# Minibinder design against Cupin 2

The target was Cupin 2, conserved barrel, from Hyphomicrobiales.

Target sequence: MTRKILIALTIAAIAGTAFAQQSGIKRTPLQKVEFPEGYVTVSGLAELPSGGSIGRHTHPGIETGYLLEGEAVMSIDGQADKHLKAGDSYSIPAGVVHDAKAHGDKGAKVMAVWVVDKTKPLATPAP

Starting binder: SAEEQAAEFMAQMLLIQLISPEALEDDSEVREAVERELTPEERERFWPLFEEVRRAYRERQAQ

Computed backbone of the complex, before any changes:
């Protein structure tokens, strides 16, 4: 049986280099600092194409972020949707299911910081 | 598809969590984490990303 090899766009490099896959979402790792004790603080850049969405998920710690470009709708369980524009910031409590979707024609560019339990996966998908 | 997008997300997030010069020099801990944390489909998306980062890292080391 001959399998077609799906050529995914894989753009990955050393820390601080962007990578993207089939969804078109491009991510750039930024900083990783082991603080506070038992946790790690991680930052990264995410670039969502127009209409792109992250997908519902949780983190084992907090997330805070800043929208650098474009517009996004942040859905956080238990809260009204947050409509973000460039210059806006946000935070997400630990363990709370959330999603982000680019809004408008430009997509969205966000810098996020996570302070998470260092013994757990940075993200876990949620229904 | 939603399944493909979820697998990409998981692979990308684990990569961000694990990437470091140490991990790119010796991937034994990365391999253990990938086996522990990812499904087979997610692993298929993970390894090409990791290898691309490793390739770029090695190119920078050679400059």
């Amino acid at each position: 049986m001959t399998r077609k090899i799906l050529i995914a766009l894989t753009i990955a490099a050393i820390a601080g280099t962007a990578f993207a896959q089939q969804s078109g979402i491009k991510r750039t790792p930024l900083q990783k600092v082991e603080f506070p004790e038992g946790y790690v603080t991680v930052s990264g850049l995410a670039e969502l194409p127009s209409g792109g969405s992250i997908g519902r998920h949780t983190h084992p710690g907090i997330e805070t972020g800043y929208l650098l470009e474009g517009e996004a709708v942040m859905s956080i369980d238990g809260q009204a949707d947050k409509h973000l524009k460039a210059g806006d910031s946000y935070s997400i409590p630990a363990g709370v299911v959330h999603d982000a979707k680019a809004h408008g024609d430009k997509g969205a560019k966000v810098m996020a910081v996570w302070v998470v339990d260092k013994t757990k996966p940075l993200a876990t998908p949620a229904p | 598809s939603a399944e493909e997008q979820a697998a990409e997300f998981m692979a990308q997030m684990l990569l961000i969590q694990l990437i470091s010069p140490e991990a790119l020099e010796d991937d034994s801990e990365v391999r253990e984490a990938v086996e522990r944390e990812l499904t087979p489909e997610e692993r298929e998306r993970f390894w090409p990303l990791f290898e691309e980062v490793r390739r770029a890292y090695r190119e920078r080391q050679a400059q």

Every structure and binding outcome described here was predicted by computation rather than measured.

## Round 1: E37W and E44A

The E37W and E44A replacements seemed to help predicted binding greatly. The starting binder had no reliable placement, whereas W37, in helix 3, now lay against target T119, K120 and P121. A44 made no lasting contact. Tryptophan's broad ring plausibly suited the proline and neighboring side-chain carbons, though the replacements were not tested separately. This design became the template, the running best on which later rounds were built.

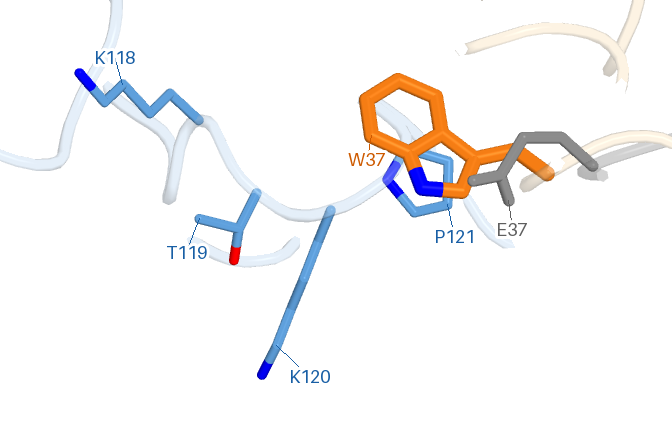
E37W near target K118 to P121, with the old side chain gray, the new one orange and target residues blue. Dashes in these pictures mark polar contacts in a single prediction; only those that persist from model to model count as bonds in the text.

## Round 2: E8D and L14G

What E8D and L14G did was sharply reduce predicted binding. In helix 1, E8 had touched target Q21 and Q22 and hydrogen-bonded to the S23 backbone, while L14 had rested on P121. The variant could not be placed reliably. Aspartate's shorter reach or glycine's tendency to loosen helices could have been responsible. The template stayed.

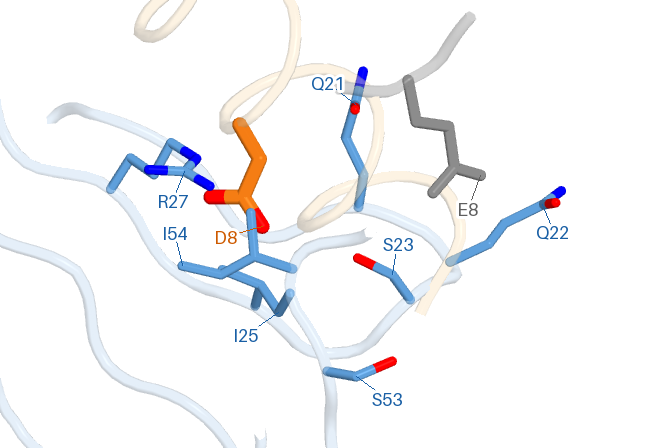
E8D overlaid on the earlier pose, near target Q21, Q22 and S23.

## Round 3: F9H and E59A

The F9H and E59A form was predicted to perform better than the template, and replaced it. H9 kept phenylalanine's contacts with target I54 and H57 but lost R27 and A123, and position 59 stayed off the interface. The binder shifted, its Q12 hydrogen-bonding to target Q22 and its I19 and P21 reaching target I11. The contacts did not clearly explain the gain.

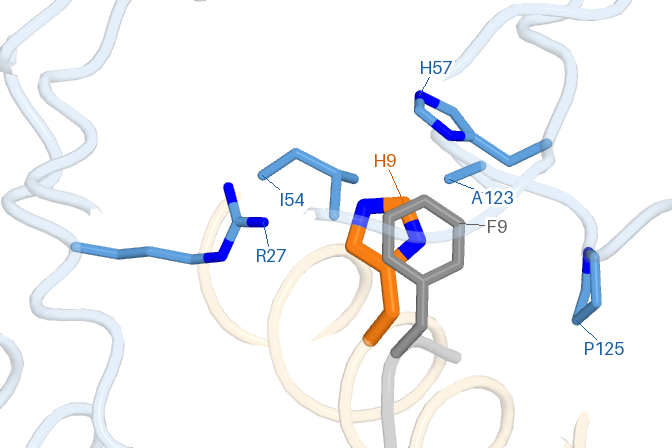
F9H near target R27, I54, H57 and A123.

## Round 4: E8G and E42R

Given E8G and E42R, the model expected greatly diminished binding. G8 gave up glutamate's packing on target Q22 and S23, and binder Q12 lost its hydrogen bond to Q22. R42, in helix 4, settled against target P125, which E42 had only grazed. Losing a side chain and weakening helix 1 may have outweighed that contact. Neither replacement was kept.

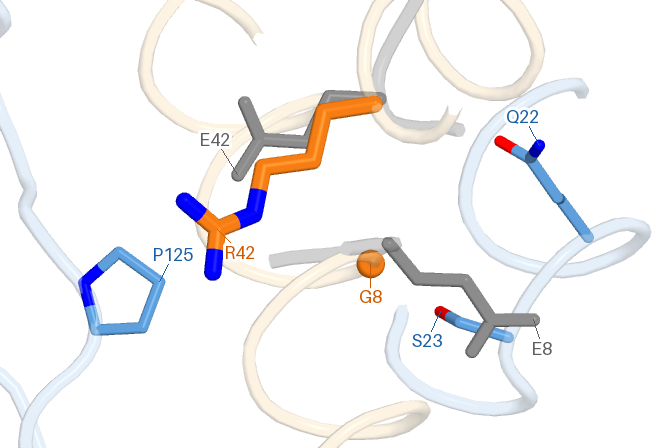
E8G and E42R with target Q22, S23 and P125.

## Round 5: I19Y and E42D

With I19Y and E42D, predicted binding went down. Loop residue I19 had touched target I11 and P29 and made a backbone hydrogen bond to K32. In a shifted pose, Y19 kept only P29, and D42 lost a marginal contact with target P125. Tyrosine may have been too bulky for this loop site. The template was unchanged.

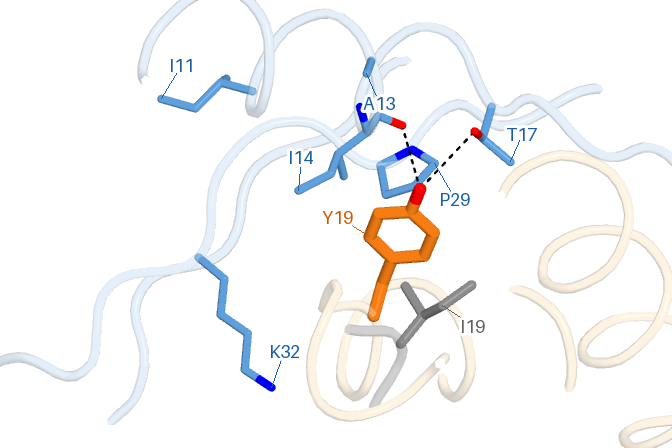
I19Y near target I11, P29 and K32.

## Round 6: E3S, Q5N, E8F and W37Y

These replacements seemed to hurt predicted binding badly, and were dropped. The shorter N5 lost glutamine's hydrogen bonds to target S53. Y37 kept target P121 and hydrogen-bonded to the T119 backbone, but no longer packed against T119 or K120. F8 touched the same residues as E8, and position 3 remained free. Lost reach at 5 and a smaller ring at 37 were both plausible causes.

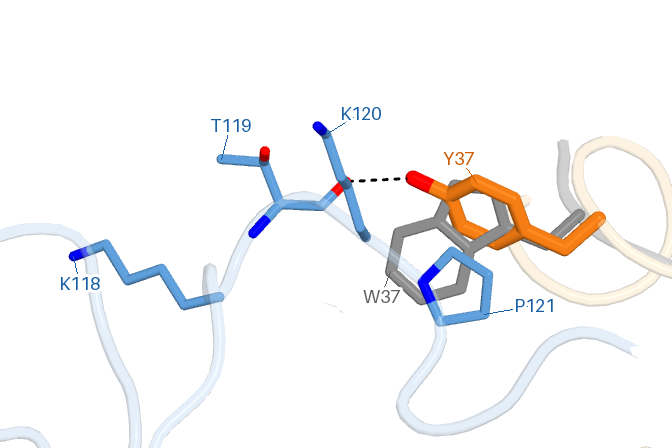
W37Y near target K118 to P121.

## Round 7: A6F and R60S

A6F and R60S cut predicted binding steeply, leaving no dependable pose. A6 had sat against target P125, where a phenyl ring may not have fitted. R60 had lain along target T10 and I14, which serine was probably too short to reach. The template was retained.

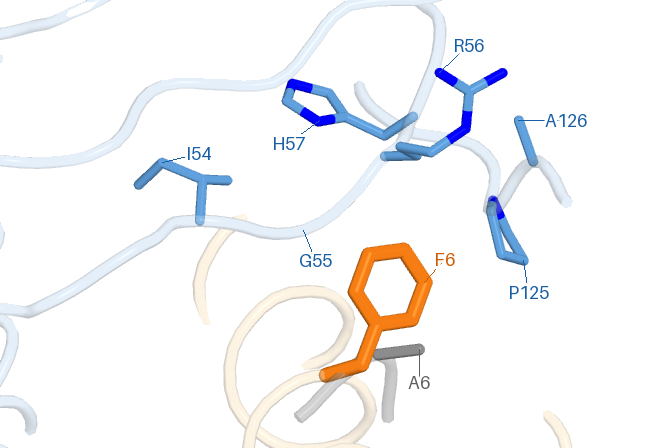
A6F near target I54, H57 and P125.

## Round 8: H9F and V53H

In the prediction, the H9F and V53H form outperformed the template and took its place. F9 regained target R27 and A123 while keeping I54 and H57. As the pose shifted, position 53 moved from target I14 and A15 to P29, and binder Q12 hydrogen-bonded to the backbone of target I25 and R27. Since the opposite replacement at 9 had also accompanied a gain, phenylalanine alone could not be credited.

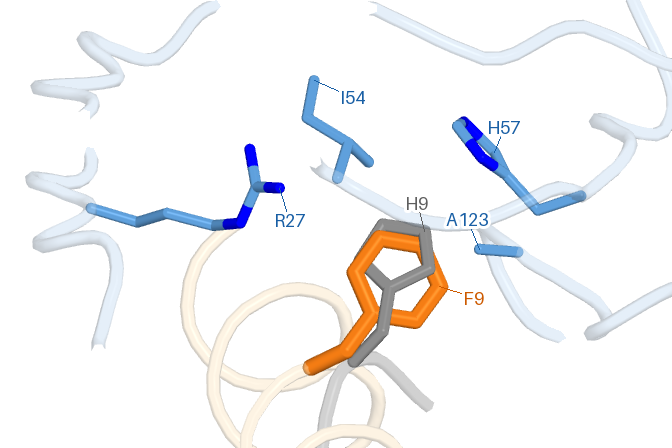
H9F near target R27, I54, H57 and A123.

## Round 9: A33K and R36K

Given A33K and R36K, the model expected essentially unaltered binding. K33 only brushed target K118, and position 36 had no lasting contact before or after. These helix 3 sites apparently lay outside the main interface, and the template stayed.

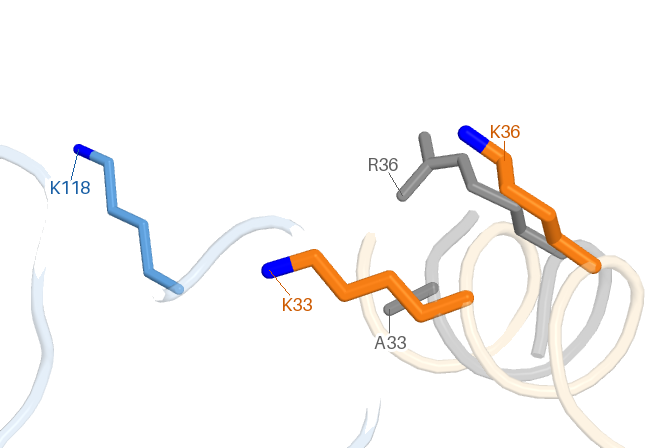
R36K and A33K with target K118.

## Round 10: L14F, L15E, E52A and H53D

With these replacements, predicted binding fell far below the template's, and no trustworthy pose emerged. L15 and H53 had both packed against target P29, so the variant probably put acidic groups beside a nonpolar ring. L14 and E52 had only skimmed target P121 and F19, respectively. Nothing was carried forward.

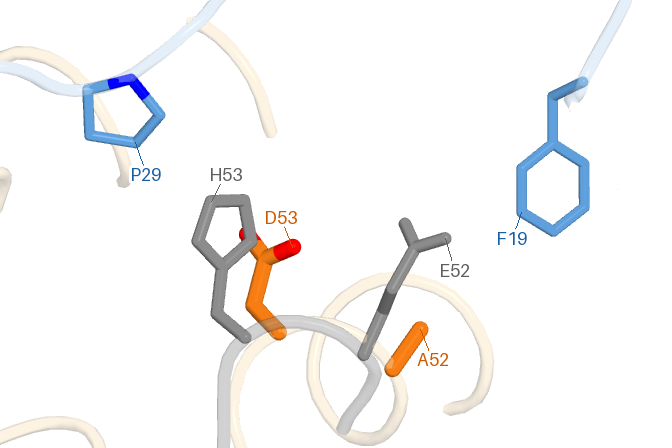
H53D and E52A overlaid on the earlier pose, with target F19 and P29.

## Round 11: M10D, M13K, Q17Y and E52P

This set seemed to damage predicted binding severely and was discarded, having no reliable pose. M10 had covered target A123 and P125, and M13 had nestled among R27, W114, L122 and A123, largely nonpolar surroundings ill suited to charges. Q17 had hydrogen-bonded to the backbone of target K120 and L122, which tyrosine was unlikely to reproduce. Proline at 52 may also have disrupted helix 4.

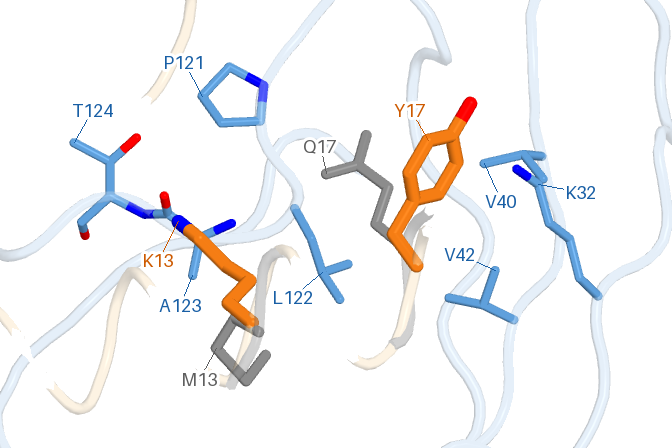
Q17Y and M13K overlaid on the earlier pose, near target K32, P121, L122 and A123.

## Round 12: M10L, L14F, Q17N and E52D

What these replacements did was greatly weaken predicted binding, again leaving the placement uncertain. Asparagine kept Q17's amide but may have fallen short of the target backbone at K120 and L122. Branched L10 may have fitted target A123 and P125 less well than methionine. Positions 14 and 52 had made only glancing contacts, and no single cause was isolated. The template stood.

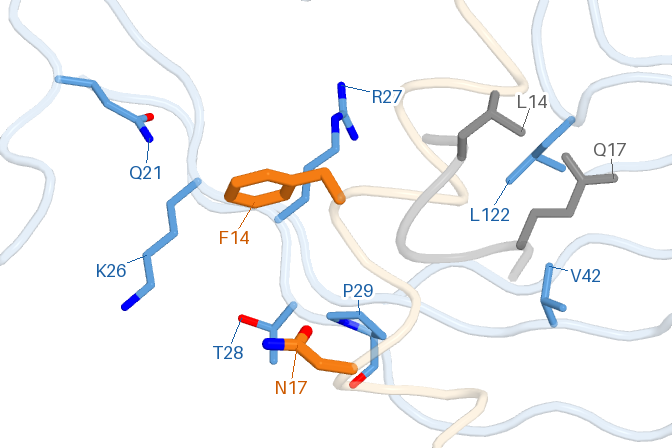
Q17N and L14F overlaid on the earlier pose, near target P29, V42 and L122.

## Round 13: I16L, I19F, W37F and H53L

This form was predicted to perform worse than the template and was set aside. I16 had fitted among target R27, P29, V42, W114 and L122. In a shifted pose, L16 lost R27, V42 and L122 while picking up target F19. Binder F19 added target I14, L53 added target F19, and F37 kept tryptophan's partners. The new contacts apparently did not compensate for the altered fit at 16.

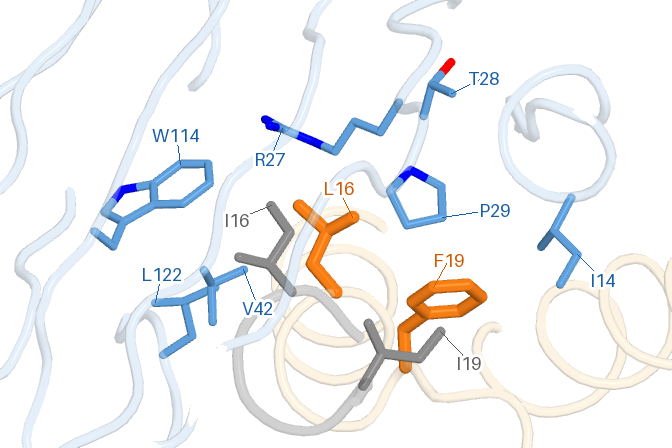
I16L and I19F near target I14, P29, V42, W114 and L122.

## Round 14: L14F and I16V

Given L14F and I16V, the model expected much poorer binding. The pose moved, and F14 packed more fully on target P121, but the smaller V16 lost target R27 and V42. Together with round 13, this suggested that isoleucine's shape mattered, although F14 had also appeared only in much weaker variants. The template was kept.

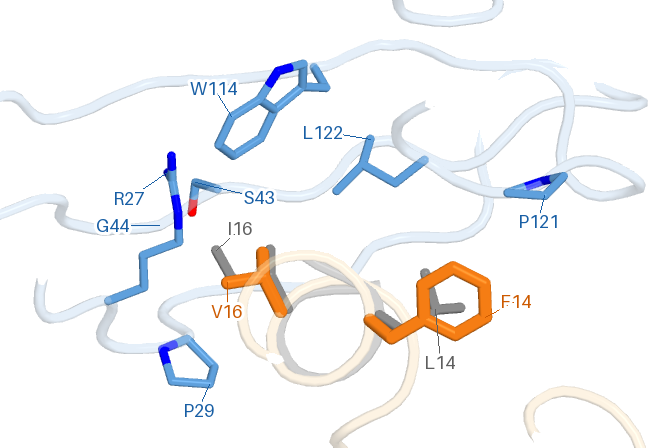
I16V and L14F near target R27, P29, W114, P121 and L122.

## Round 15: Q5E, I19L, P48A and A56E

With these replacements, predicted binding went up, giving a new template. Q5 had only grazed target S23, whereas E5 packed against target F19, A20 and Q22 and hydrogen-bonded to the Q22 backbone. L19 kept target P29, and positions 48 and 56 stayed clear of the target. The new grip at 5 was a plausible contributor, and removing P48 may have steadied helix 4.

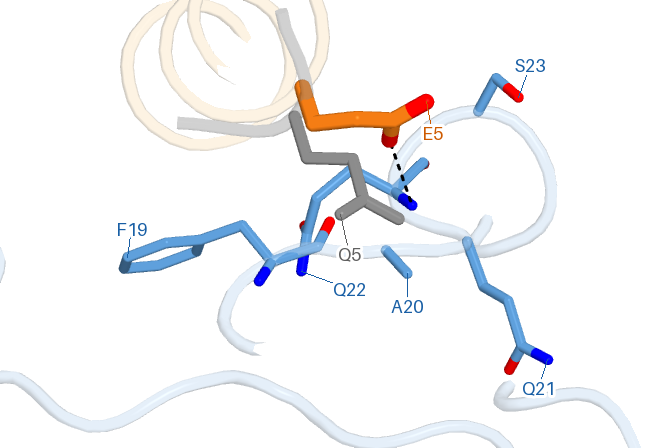
Q5E near target F19 to S23, with the old binder overlaid on the new pose.

## Round 16: L15Q and S20A

L15Q and S20A seemed to hurt predicted binding heavily, and the variant had no convincing pose. L15 had rested on target P29, while S20 had barely reached K32. As in round 10, a polar side chain at 15 may have covered the proline poorly. Neither replacement was adopted.

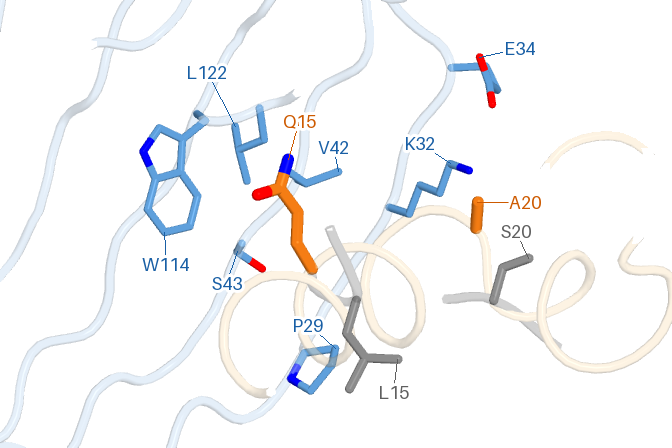
L15Q and S20A overlaid on the earlier pose, near target P29 and K32.

## The resulting design

The best design came from round 15 and had a confidently modelled interface, with predicted binding far better than the start's. It carried Q5E, I19L, E37W, E44A, P48A, V53H, A56E and E59A, position 9 having returned to phenylalanine.

Final binder: SAEEEAAEFMAQMLLIQLLSPEALEDDSEVREAVERWLTPEERARFWALFEEHRREYRARQAQ

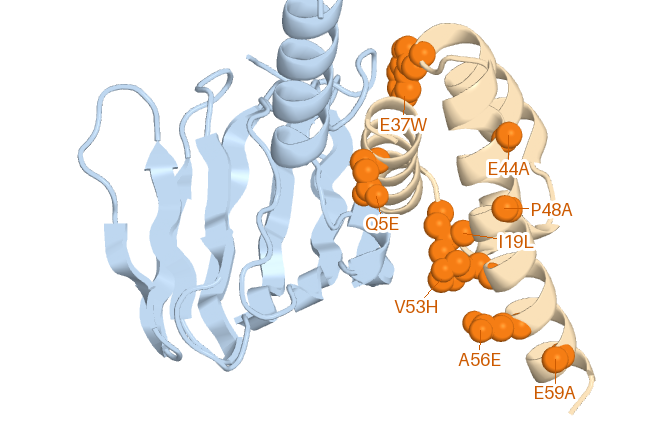
The final complex, with the target pale blue, the binder pale orange and side chains differing from the start as orange spheres.

## What the predictions favored

The predictions favored a largely nonpolar face on binder helix 1, although grouped replacements left individual preferences inferred. M13 and I16 sat against target W114 and L122, F9 and M10 covered A123 and P125, and L14 met P121. Beyond that helix, W37 laid a large ring across target T119 to P121, while L19 and H53 joined L15 around P29.

Long polar side chains supplied the hydrogen bonds: E5 to the backbone of target Q22, Q12 to that of I25 and R27, and Q17 to that of K120 and L122. E8 also rested against target Q22.

The predictions argued against charges at 10 and 13, polar residues at 15, glycine in helix 1, aromatic rings at 6, 14 and 19, and smaller rings at 37. Even conservative replacements of E8, I16 or Q17 came with weaker predicted binding. Positions 33 and 36 tolerated lysine with no predicted benefit.